# Mutating a nanobody against PatD

The target is the heterocyst frequency control protein PatD from Tumidithrix elongata, possibly a single domain of it: MTYTQPEERSMGNNQYIFLKEKLEKLKEELGQVSDRDTNSVKHLGQLHSEIQSFFQSQILDIPISSASSELEEKILSYYVELNKQLKLLGVDFTMLQVARNPTTWQQRQQQAIARLSTLISYCEALLEVRF

The starting binder is a 122-residue nanobody (VHH): QVQLVESGGGLVQPGGSLRLSCAASGFTSSISLRGWYRQAPGKQRELVARFHESLPTYYADSVKGRFTISGDNAKNTVYLQMNSLKPEDTAVYYCNALRTNPADPFDPDHYWGQGTQVTVSS

Here is the predicted structure of the unmutated complex.
Amino acid sequence: MTYTQPEERSMGNNQYIFLKEKLEKLKEELGQVSDRDTNSVKHLGQLHSEIQSFFQSQILDIPISSASSELEEKILSYYVELNKQLKLLGVDFTMLQVARNPTTWQQRQQQAIARLSTLISYCEALLEVRF
Amino acid sequence: QVQLVESGGGLVQPGGSLRLSCAASGFTSSISLRGWYRQAPGKQRELVARFHESLPTYYADSVKGRFTISGDNAKNTVYLQMNSLKPEDTAVYYCNALRTNPADPFDPDHYWGQGTQVTVSS
């Protein structure tokens, strides 16, 4: 609804909203997949790769426009944790693709779902930051 | 217990170079965001450079092209190579580290060194 100065003020918020929406979609799709859906697991891995590329190019590589160095440090702490968890999510999807035991597959699925919930909560916290 | 120890400060003539070091102990193997700040007499402390192995490196405009921050994770040490030093670079330089908390990244632990004096004077 607001169109006031979108390039300077809302670019960070738009990118966090995009990241959150992609993660929510990935979490929803992951929850609907069974261990017999190998093509679906490959598709989810591709979605993860796209999310990781988006995070790098549209969030990490963009200088933070901040009102204070203290706020910038807090935002960077989330970037460190987002980056770490996104890389570990890649490991989760690799393990899902190779798991053959249904119990192990379900354990990996639950771990990935929990990690996605953590990633989404980081995005929500960033959206509450006042620049 | 986490400790940051700076070294490498001193007196140098304009155009000279110094290399600051910041050794950390007591950190886990987790990656921390590391930085160098400086405070000149009568001025507020300012960020000079910021380093993380997986994030873009930051430099203040006043030092771009002259200063280089780098890290050695095996030694838990970050360095600030300062070239083409100017009198306005005179300050106490402080090493900083943030240890992120995955449960609450908005509340990282902050660590500061004792500071090392850099004086650029003819």
């Amino acid at each position: 609804m607001t169109y006031t100065q979108p390039e300077e003020r809302s670019m960070g918020n738009n990118q966090y909203i995009f990241l959150k929406e992609k993660l929510e979609k990935l979490k929803e799709e992951l929850g609907q997949v069974s261990d017999r859906d190998t093509n679906s697991v490959k598709h989810l891995g591709q979605l993860h790769s796209e999310i990781q590329s988006f995070f790098q190019s549209q969030i990490l590589d963009i200088p933070i426009s901040s009102a204070s160095s203290e706020l910038e440090e807090k935002i960077l702490s989330y970037y460190v944790e987002l980056n770490k968890q996104l890389k570990l999510l890649g490991v989760d999807f690799t393990m899902l693709q190779v798991a053959r035991n249904p119990t192990t597959w379900q354990q990996r699925q639950q771990q990935a779902i929990a990690r996605l919930s953590t990633l989404i909560s980081y995005c929500e916290a960033l959206l509450e930051v006042r620049f | 217990q986490v400790q940051l120890v700076e070294s490498g400060g001193g007196l140098v003539q304009p155009g000279g170079s110094l290399r600051l070091s910041c050794a950390a102990s007591g950190f886990t193997s987790s990656i921390s965001l590391r930085g160098w700040y400086r405070q000149a007499p009568g001025k507020q402390r300012e960020l000079v450079a910021r380093f993380h192995e997986s994030l873009p490196t930051y430099y203040a405009d006043s030092v771009k092209g002259r200063f280089t921050i780098s890290g050695d994770n095996a030694k838990n040490t970050v360095y600030l190579q300062m070239n083409s030093l100017k009198p306005e670079d005179t300050a106490v330089y402080y090493c900083n580290a943030l240890r992120t908390n995955p449960a609450d990244p908005f509340d990282p632990d902050h660590y500061w060194g004792q500071g090392t004096q850099v004086t650029v004077s003819s």

The site is almost entirely helical. It centres on the target's stretch from Glu73 to Lys84, which mixes charged residues with hydrophobic ones such as Leu76, Tyr78 and Val80. Gln56, Leu60, Asp61, Tyr122 and the loop residue Val129 complete it. At the start, the binder's CDR2 lies against the target's Leu60, Leu76 and Val80, while CDR3 covers the surface from Glu73 to Glu81 and reaches Tyr122 and Val129.

Numbering is sequential along each chain and follows no antibody scheme. Nothing here is measured in a lab: the structures are computed, and each effect is judged from the predicted interface.

1. Changing the binder's proline 105 to isoleucine, in CDR3, is expected to hurt. Pro105 sits against the target's Ser77, Tyr78, Glu81 and Tyr122, whereas the variant has no reliably predicted binding position. Proline is compact and restricts the backbone, so a branched side chain may spoil both the fit and the shape of the loop.

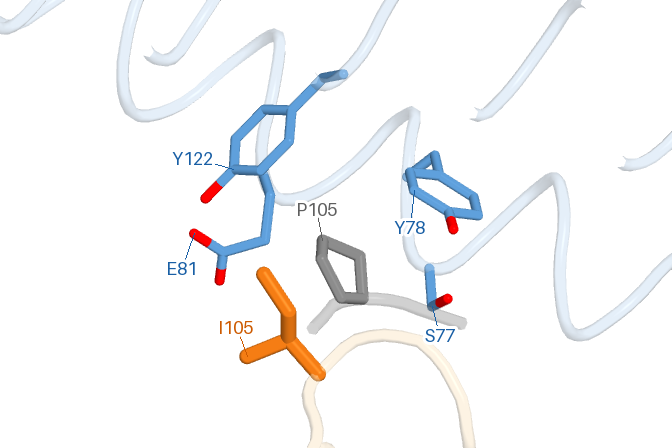
Proline 105 to isoleucine, with the old side chain in gray, the new one in orange and the target's Ser77, Tyr78, Glu81 and Tyr122 in blue. Dashes in these pictures mark polar contacts in a single prediction; the text follows the consensus of the predictions, so the two can differ.

2. Histidine 52 to arginine, in CDR2, ranks worse than the baseline. His52 rests on the target's Val80, and with arginine the placement of the binder becomes uncertain. A long, charged side chain is plausibly a poor substitute for a flat ring on this small hydrophobic surface.

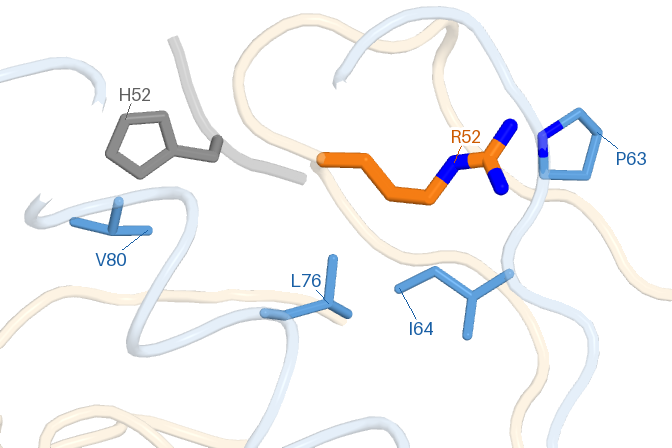
Histidine 52 to arginine, overlaid on the baseline's pose, with the target's Pro63, Ile64, Leu76 and Val80.

3. With serine 54 to alanine, also in CDR2, predicted binding is unchanged. Ser54 only grazes the target's Leu60, Asn83 and Lys87, and alanine is just as lightly engaged with Gln56, Leu60 and Asn83. The hydroxyl appears to contribute little. The baseline stays as it is.

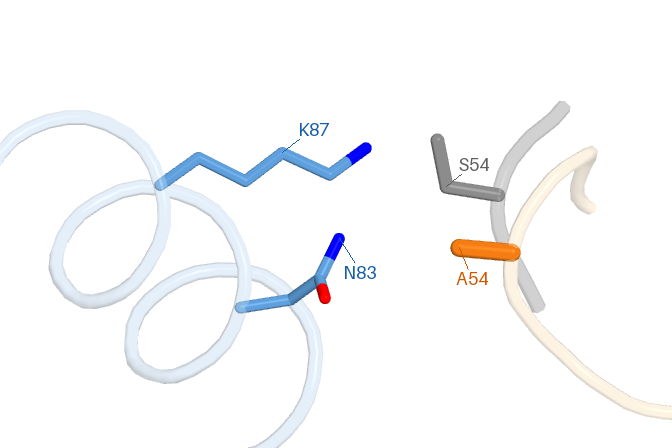
Serine 54 to alanine, with the target's Asn83 and Lys87.

4. Threonine 100 to lysine, in CDR3, comes out behind in the prediction. Thr100 fits against the target's Ser77, Val80 and Glu81 and hydrogen bonds to Glu81. Lysine might look like a partner for that glutamate, but no dependable complex emerges. It may be too long for the space, and the target's nearby Lys84 could repel it.

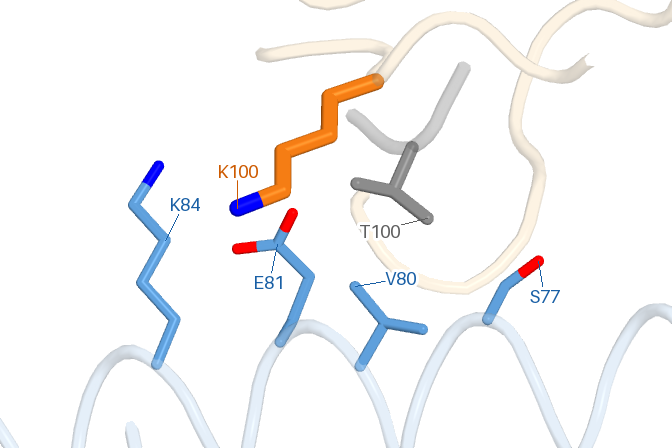
Threonine 100 to lysine, overlaid on the baseline's pose, with the target's Ser77, Val80, Glu81 and Lys84.

5. This variant combines isoleucine 31 to leucine in CDR1 with asparagine 96 to arginine in CDR3, and the predicted effect is negative. Neither original residue is in consistent contact with the target, and the variant cannot be placed with confidence, so the contacts do not explain the loss. A bulky arginine at the base of CDR3 could disturb the loop, but either mutation may be responsible.

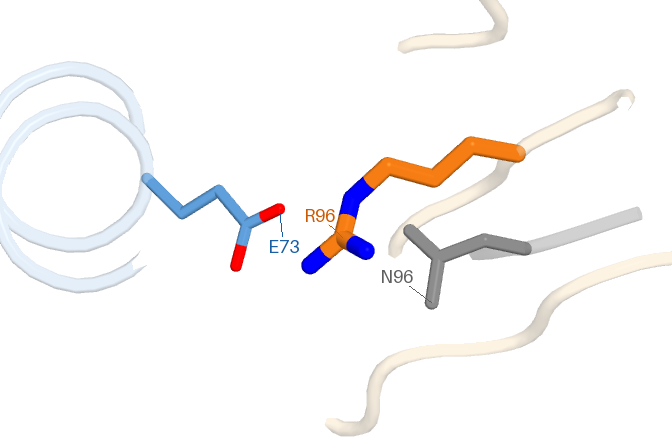
Asparagine 96 to arginine, with the target's Glu73.

6. Threonine 100 to asparagine reduces predicted binding. Threonine's packing and its hydrogen bond to the target's Glu81 give way to an uncertain pose. Asparagine is polar and fairly small, but lacks threonine's methyl group and branching next to the backbone. Together with the lysine result, this suggests that the ability to donate a hydrogen bond is not enough without a matching shape.

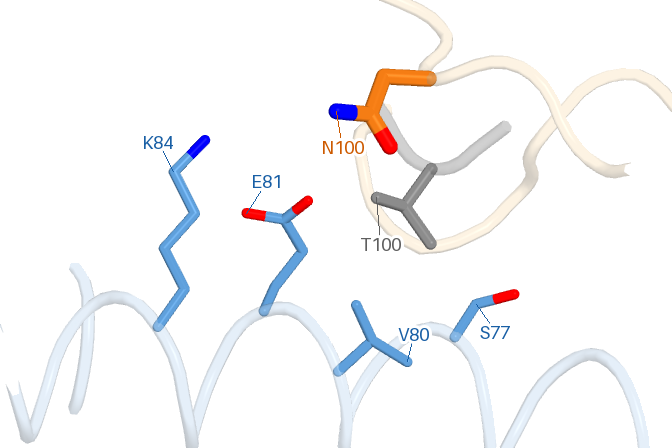
Threonine 100 to asparagine, overlaid on the baseline's pose, with the target's Ser77, Val80, Glu81 and Lys84.

7. Proline 102 to tyrosine, in CDR3, ranks worse. Pro102 leans on the target's Glu81, and its backbone hydrogen bonds to Tyr122. The variant gives no trustworthy pose to compare, but the proline probably holds the turn in a shape that a larger, less constrained residue does not maintain.

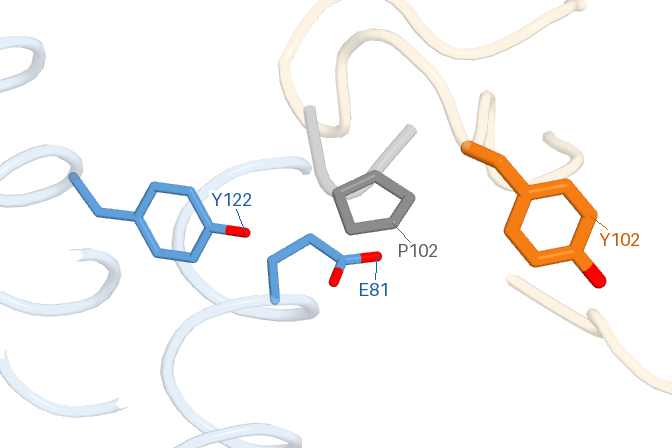
Proline 102 to tyrosine, overlaid on the baseline's pose, with the target's Glu81 and Tyr122.

8. Arginine 50 to serine in CDR2, together with phenylalanine 106 to aspartate in CDR3, is expected to hurt. In the baseline, Arg50 lies along the target's Leu76 and Phe106 nestles against Lys74, Tyr78 and Val129. The variant has no well-defined position on the target. Both mutations remove packing surface, and aspartate also brings a charge to a largely nonpolar patch, but their effects cannot be separated.

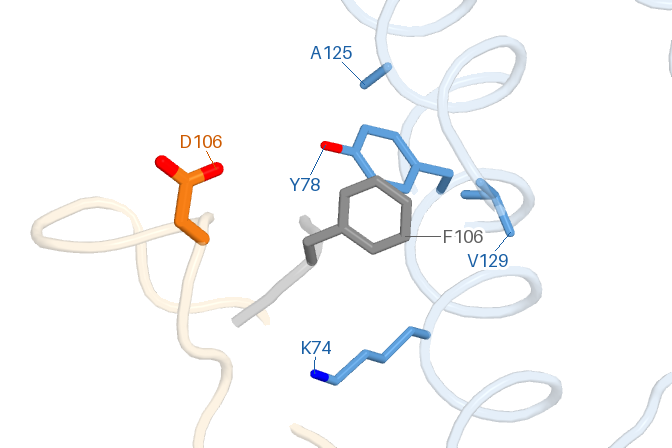
Phenylalanine 106 to aspartate, overlaid on the baseline's pose, with the target's Lys74, Tyr78, Ala125 and Val129.

9. Aspartate 107 to asparagine, in CDR3, comes out far ahead in the prediction. Asp107 has no lasting target contact and Asn107 only brushes the target's Lys74, but the binder's neighbouring Phe106 gains a backbone hydrogen bond to that lysine. The benefit therefore looks indirect. Removing the charge may let the loop settle more closely, or ease repulsion from the target's Glu73 and Glu81. This variant becomes the baseline.

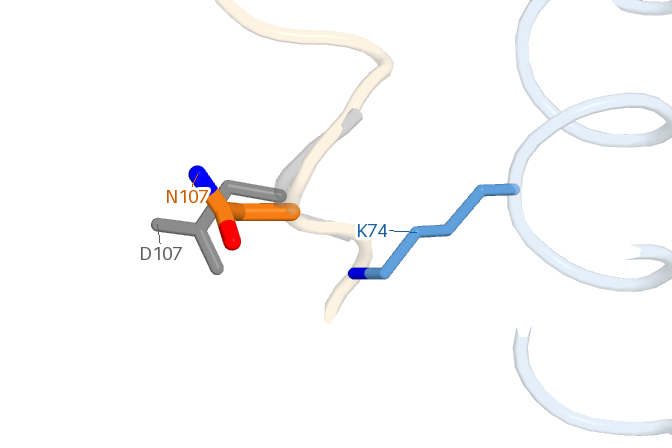
Aspartate 107 to asparagine, with the target's Lys74.

10. Predicted binding is improved by leucine 33 to isoleucine, in CDR1. Both side chains contact the target's Leu76 and Val80, so no new partner accounts for the gain. Isoleucine branches closer to the backbone and may fit this hydrophobic patch more snugly. Ile33 is carried forward alongside Asn107.

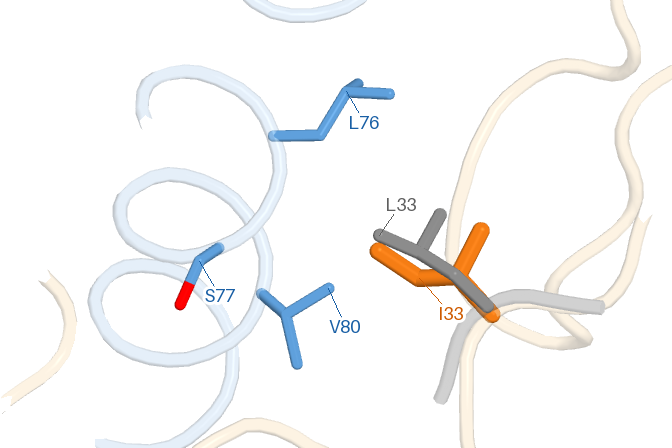
Leucine 33 to isoleucine, with the target's Leu76, Ser77 and Val80.

11. For proline 105 to leucine, the predicted effect is strongly negative. Leucine keeps what proline has in this baseline: a backbone hydrogen bond to the target's Ser77 and packing against Tyr78, Glu81 and Tyr122. The losses are elsewhere in CDR3, where Thr100 gives up its hydrogen bond to Glu81 and both Thr100 and Pro102 stop packing against it. Since isoleucine also falls behind here, Pro105 probably serves to position the rest of the loop.

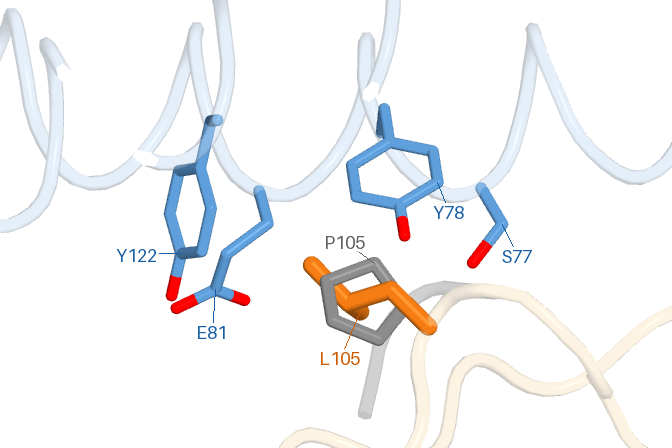
Proline 105 to leucine, with the target's Ser77, Tyr78, Glu81 and Tyr122.

12. Leucine 98 to tyrosine, in CDR3, ranks far worse. Tyrosine retains leucine's contact with the target's Glu73 and even adds a hydrogen bond to it. However, the backbone hydrogen bond from the binder's Phe106 to the target's Lys74 disappears. The larger ring may push the loop out of place, costing more than the new bond returns.

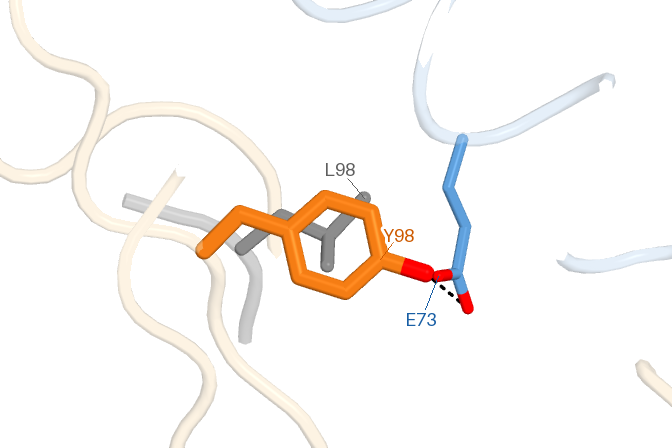
Leucine 98 to tyrosine, with the target's Glu73.

13. Pairing serine 54 to asparagine with asparagine 107 to aspartate sharply reduces predicted binding. Asn54 makes the same glancing contacts as serine with the target's Leu60, Asn83 and Lys87, while Asp107 loses the light touch on Lys74. Restoring aspartate undoes the mutation of variant 9, which makes it the likely cause, although a contribution from Asn54 cannot be excluded.

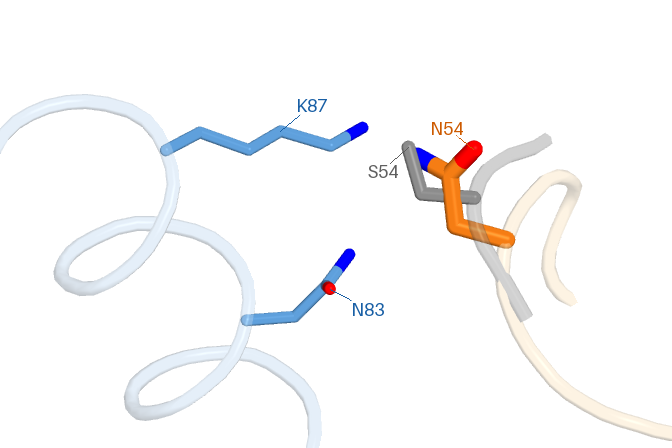
Serine 54 to asparagine, with the target's Asn83 and Lys87.

14. Serine 54 to alanine in CDR2, combined with histidine 110 to arginine in CDR3, is expected to help. In the baseline, His110 touches and hydrogen bonds to the target's Glu73, and Arg110 replaces this with a salt bridge. Ala54 stays peripheral, though the binder's adjacent Leu55 gains packing against the target's Leu76 and Tyr79. Alanine alone makes no difference in variant 3, which points toward the arginine, but that comparison uses an earlier baseline. Both mutations are kept.

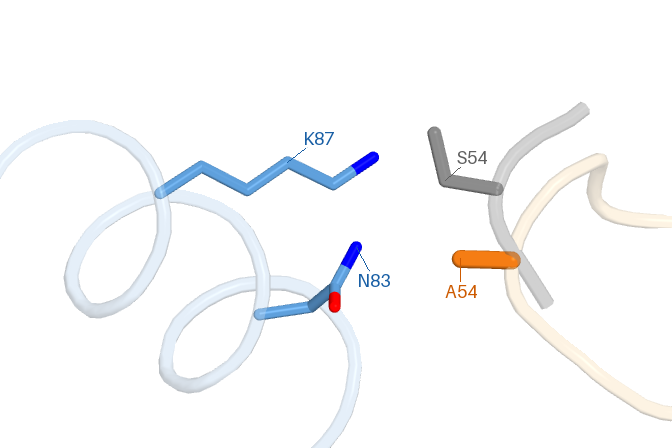
Serine 54 to alanine, with the target's Asn83 and Lys87.

15. Serine 29 to phenylalanine in CDR1, plus threonine 100 to isoleucine in CDR3, comes out behind in the prediction. Neither residue at position 29 engages the target consistently. Ile100 still lies against the target's Ser77, Val80 and Glu81 but has no hydroxyl to bond with Glu81. Packing shifts around the binder's Ala54, Leu55 and Pro108, and Pro105 trades its backbone hydrogen bond to Ser77 for simple contact. The lost hydrogen bonds are a plausible cause, though this variant alone cannot separate the mutations.

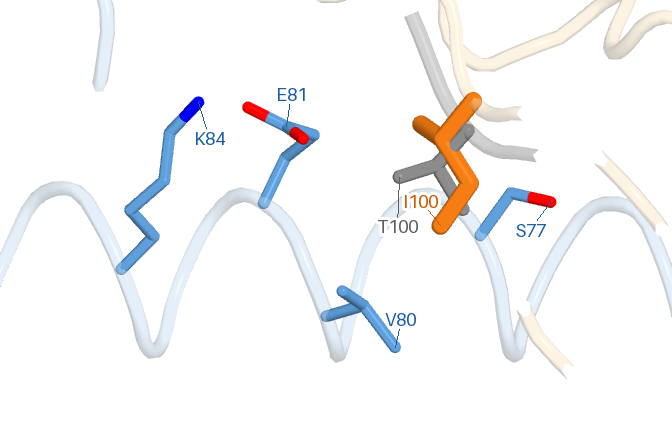
Threonine 100 to isoleucine, with the target's Ser77, Val80, Glu81 and Lys84.

16. Threonine 100 to isoleucine by itself ranks far worse than the baseline. Its packing partners stay the same, but the hydrogen bond to the target's Glu81 goes, as do the backbone bonds from the binder's Pro105 to Ser77 and Phe106 to Lys74. Isoleucine shares threonine's branching, so the hydroxyl and smaller size appear to matter for seating the loop. Phe29 may soften the loss in the previous variant, though it has no contact that explains how.

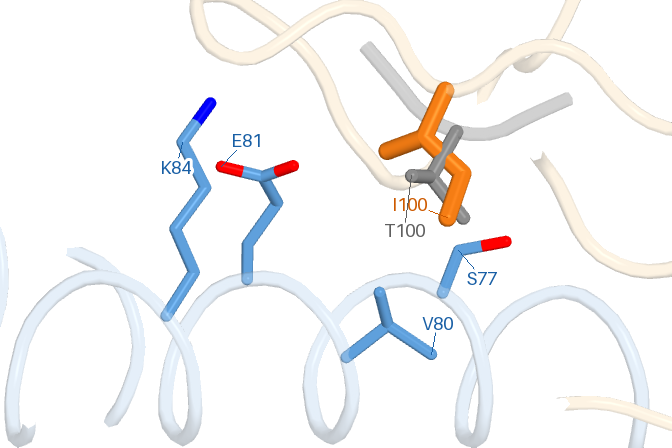
Threonine 100 to isoleucine, with the target's Ser77, Val80, Glu81 and Lys84.

17. Isoleucine 31 to aspartate, in CDR1, leaves predicted binding about the same. Ile31 has no stable partner on the target, whereas Asp31 forms a salt bridge with its Lys84. An exposed ion pair at the rim may gain only about as much as its charges lose in interactions with water. The mutation is not kept.

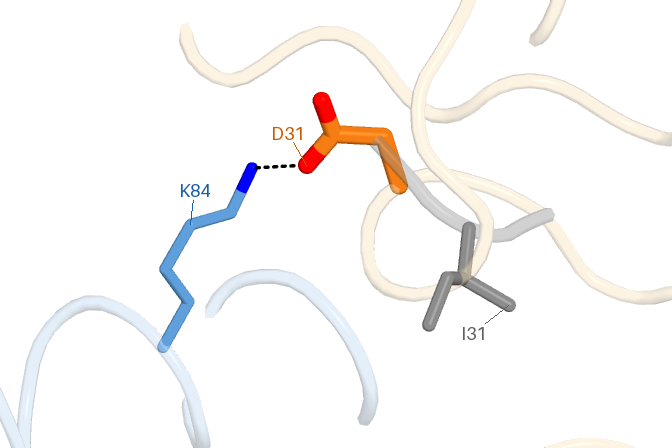
Isoleucine 31 to aspartate, with the target's Lys84.

The best design overall is variant 14, which carries leucine 33 to isoleucine, serine 54 to alanine, aspartate 107 to asparagine and histidine 110 to arginine. It ranks far better than the start, and its interface is predicted with confidence.

Its sequence is: QVQLVESGGGLVQPGGSLRLSCAASGFTSSISIRGWYRQAPGKQRELVARFHEALPTYYADSVKGRFTISGDNAKNTVYLQMNSLKPEDTAVYYCNALRTNPADPFNPDRYWGQGTQVTVSS

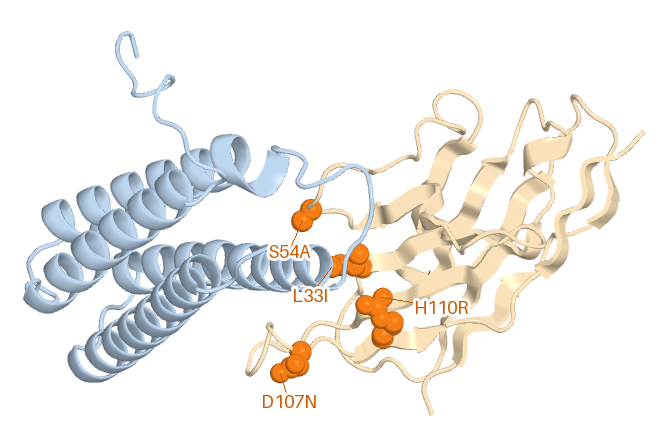
The final complex, with the target in pale blue, the binder in pale orange and the side chains that differ from the start as orange spheres.

Against this target, the predictions favor a precisely shaped CDR3. The binder's Thr100 supplies a small, branched side chain with a hydroxyl for the target's Glu81, and lysine, asparagine and isoleucine all rank below it. Proline is preferred over the replacements tried at binder positions 102 and 105, in a loop whose backbone hydrogen bonds to the target's Tyr122, Ser77 and Lys74. Phe106 adds an aromatic ring against the target's Tyr78 and Val129, though its contribution is not tested alone. Neutral asparagine is strongly favored over aspartate at binder position 107.

Around the target's Glu73, the favored arrangement is a hydrogen bond from the binder's framework Tyr37, aliphatic packing from Leu98 and, probably, a positive charge at position 110. The hydrophobic surface formed by the target's Leu60, Leu76, Tyr79 and Val80 is covered by the binder's Ile33, Arg50, His52, Leu55 and Pro56, with isoleucine preferred to leucine at 33 and histidine to arginine at 52. Binder positions 31 and 54 look more tolerant, accepting aspartate and alanine respectively with little predicted effect.

The predictions argue against added bulk at binder positions 98 and 100, replacing Pro102 or Pro105, and restoring the negative charge at 107. A new hydrogen bond or salt bridge does not guarantee better predicted binding, so judge each mutation by whether the rest of CDR3 keeps its hold on the target's Lys74, Ser77 and Glu81.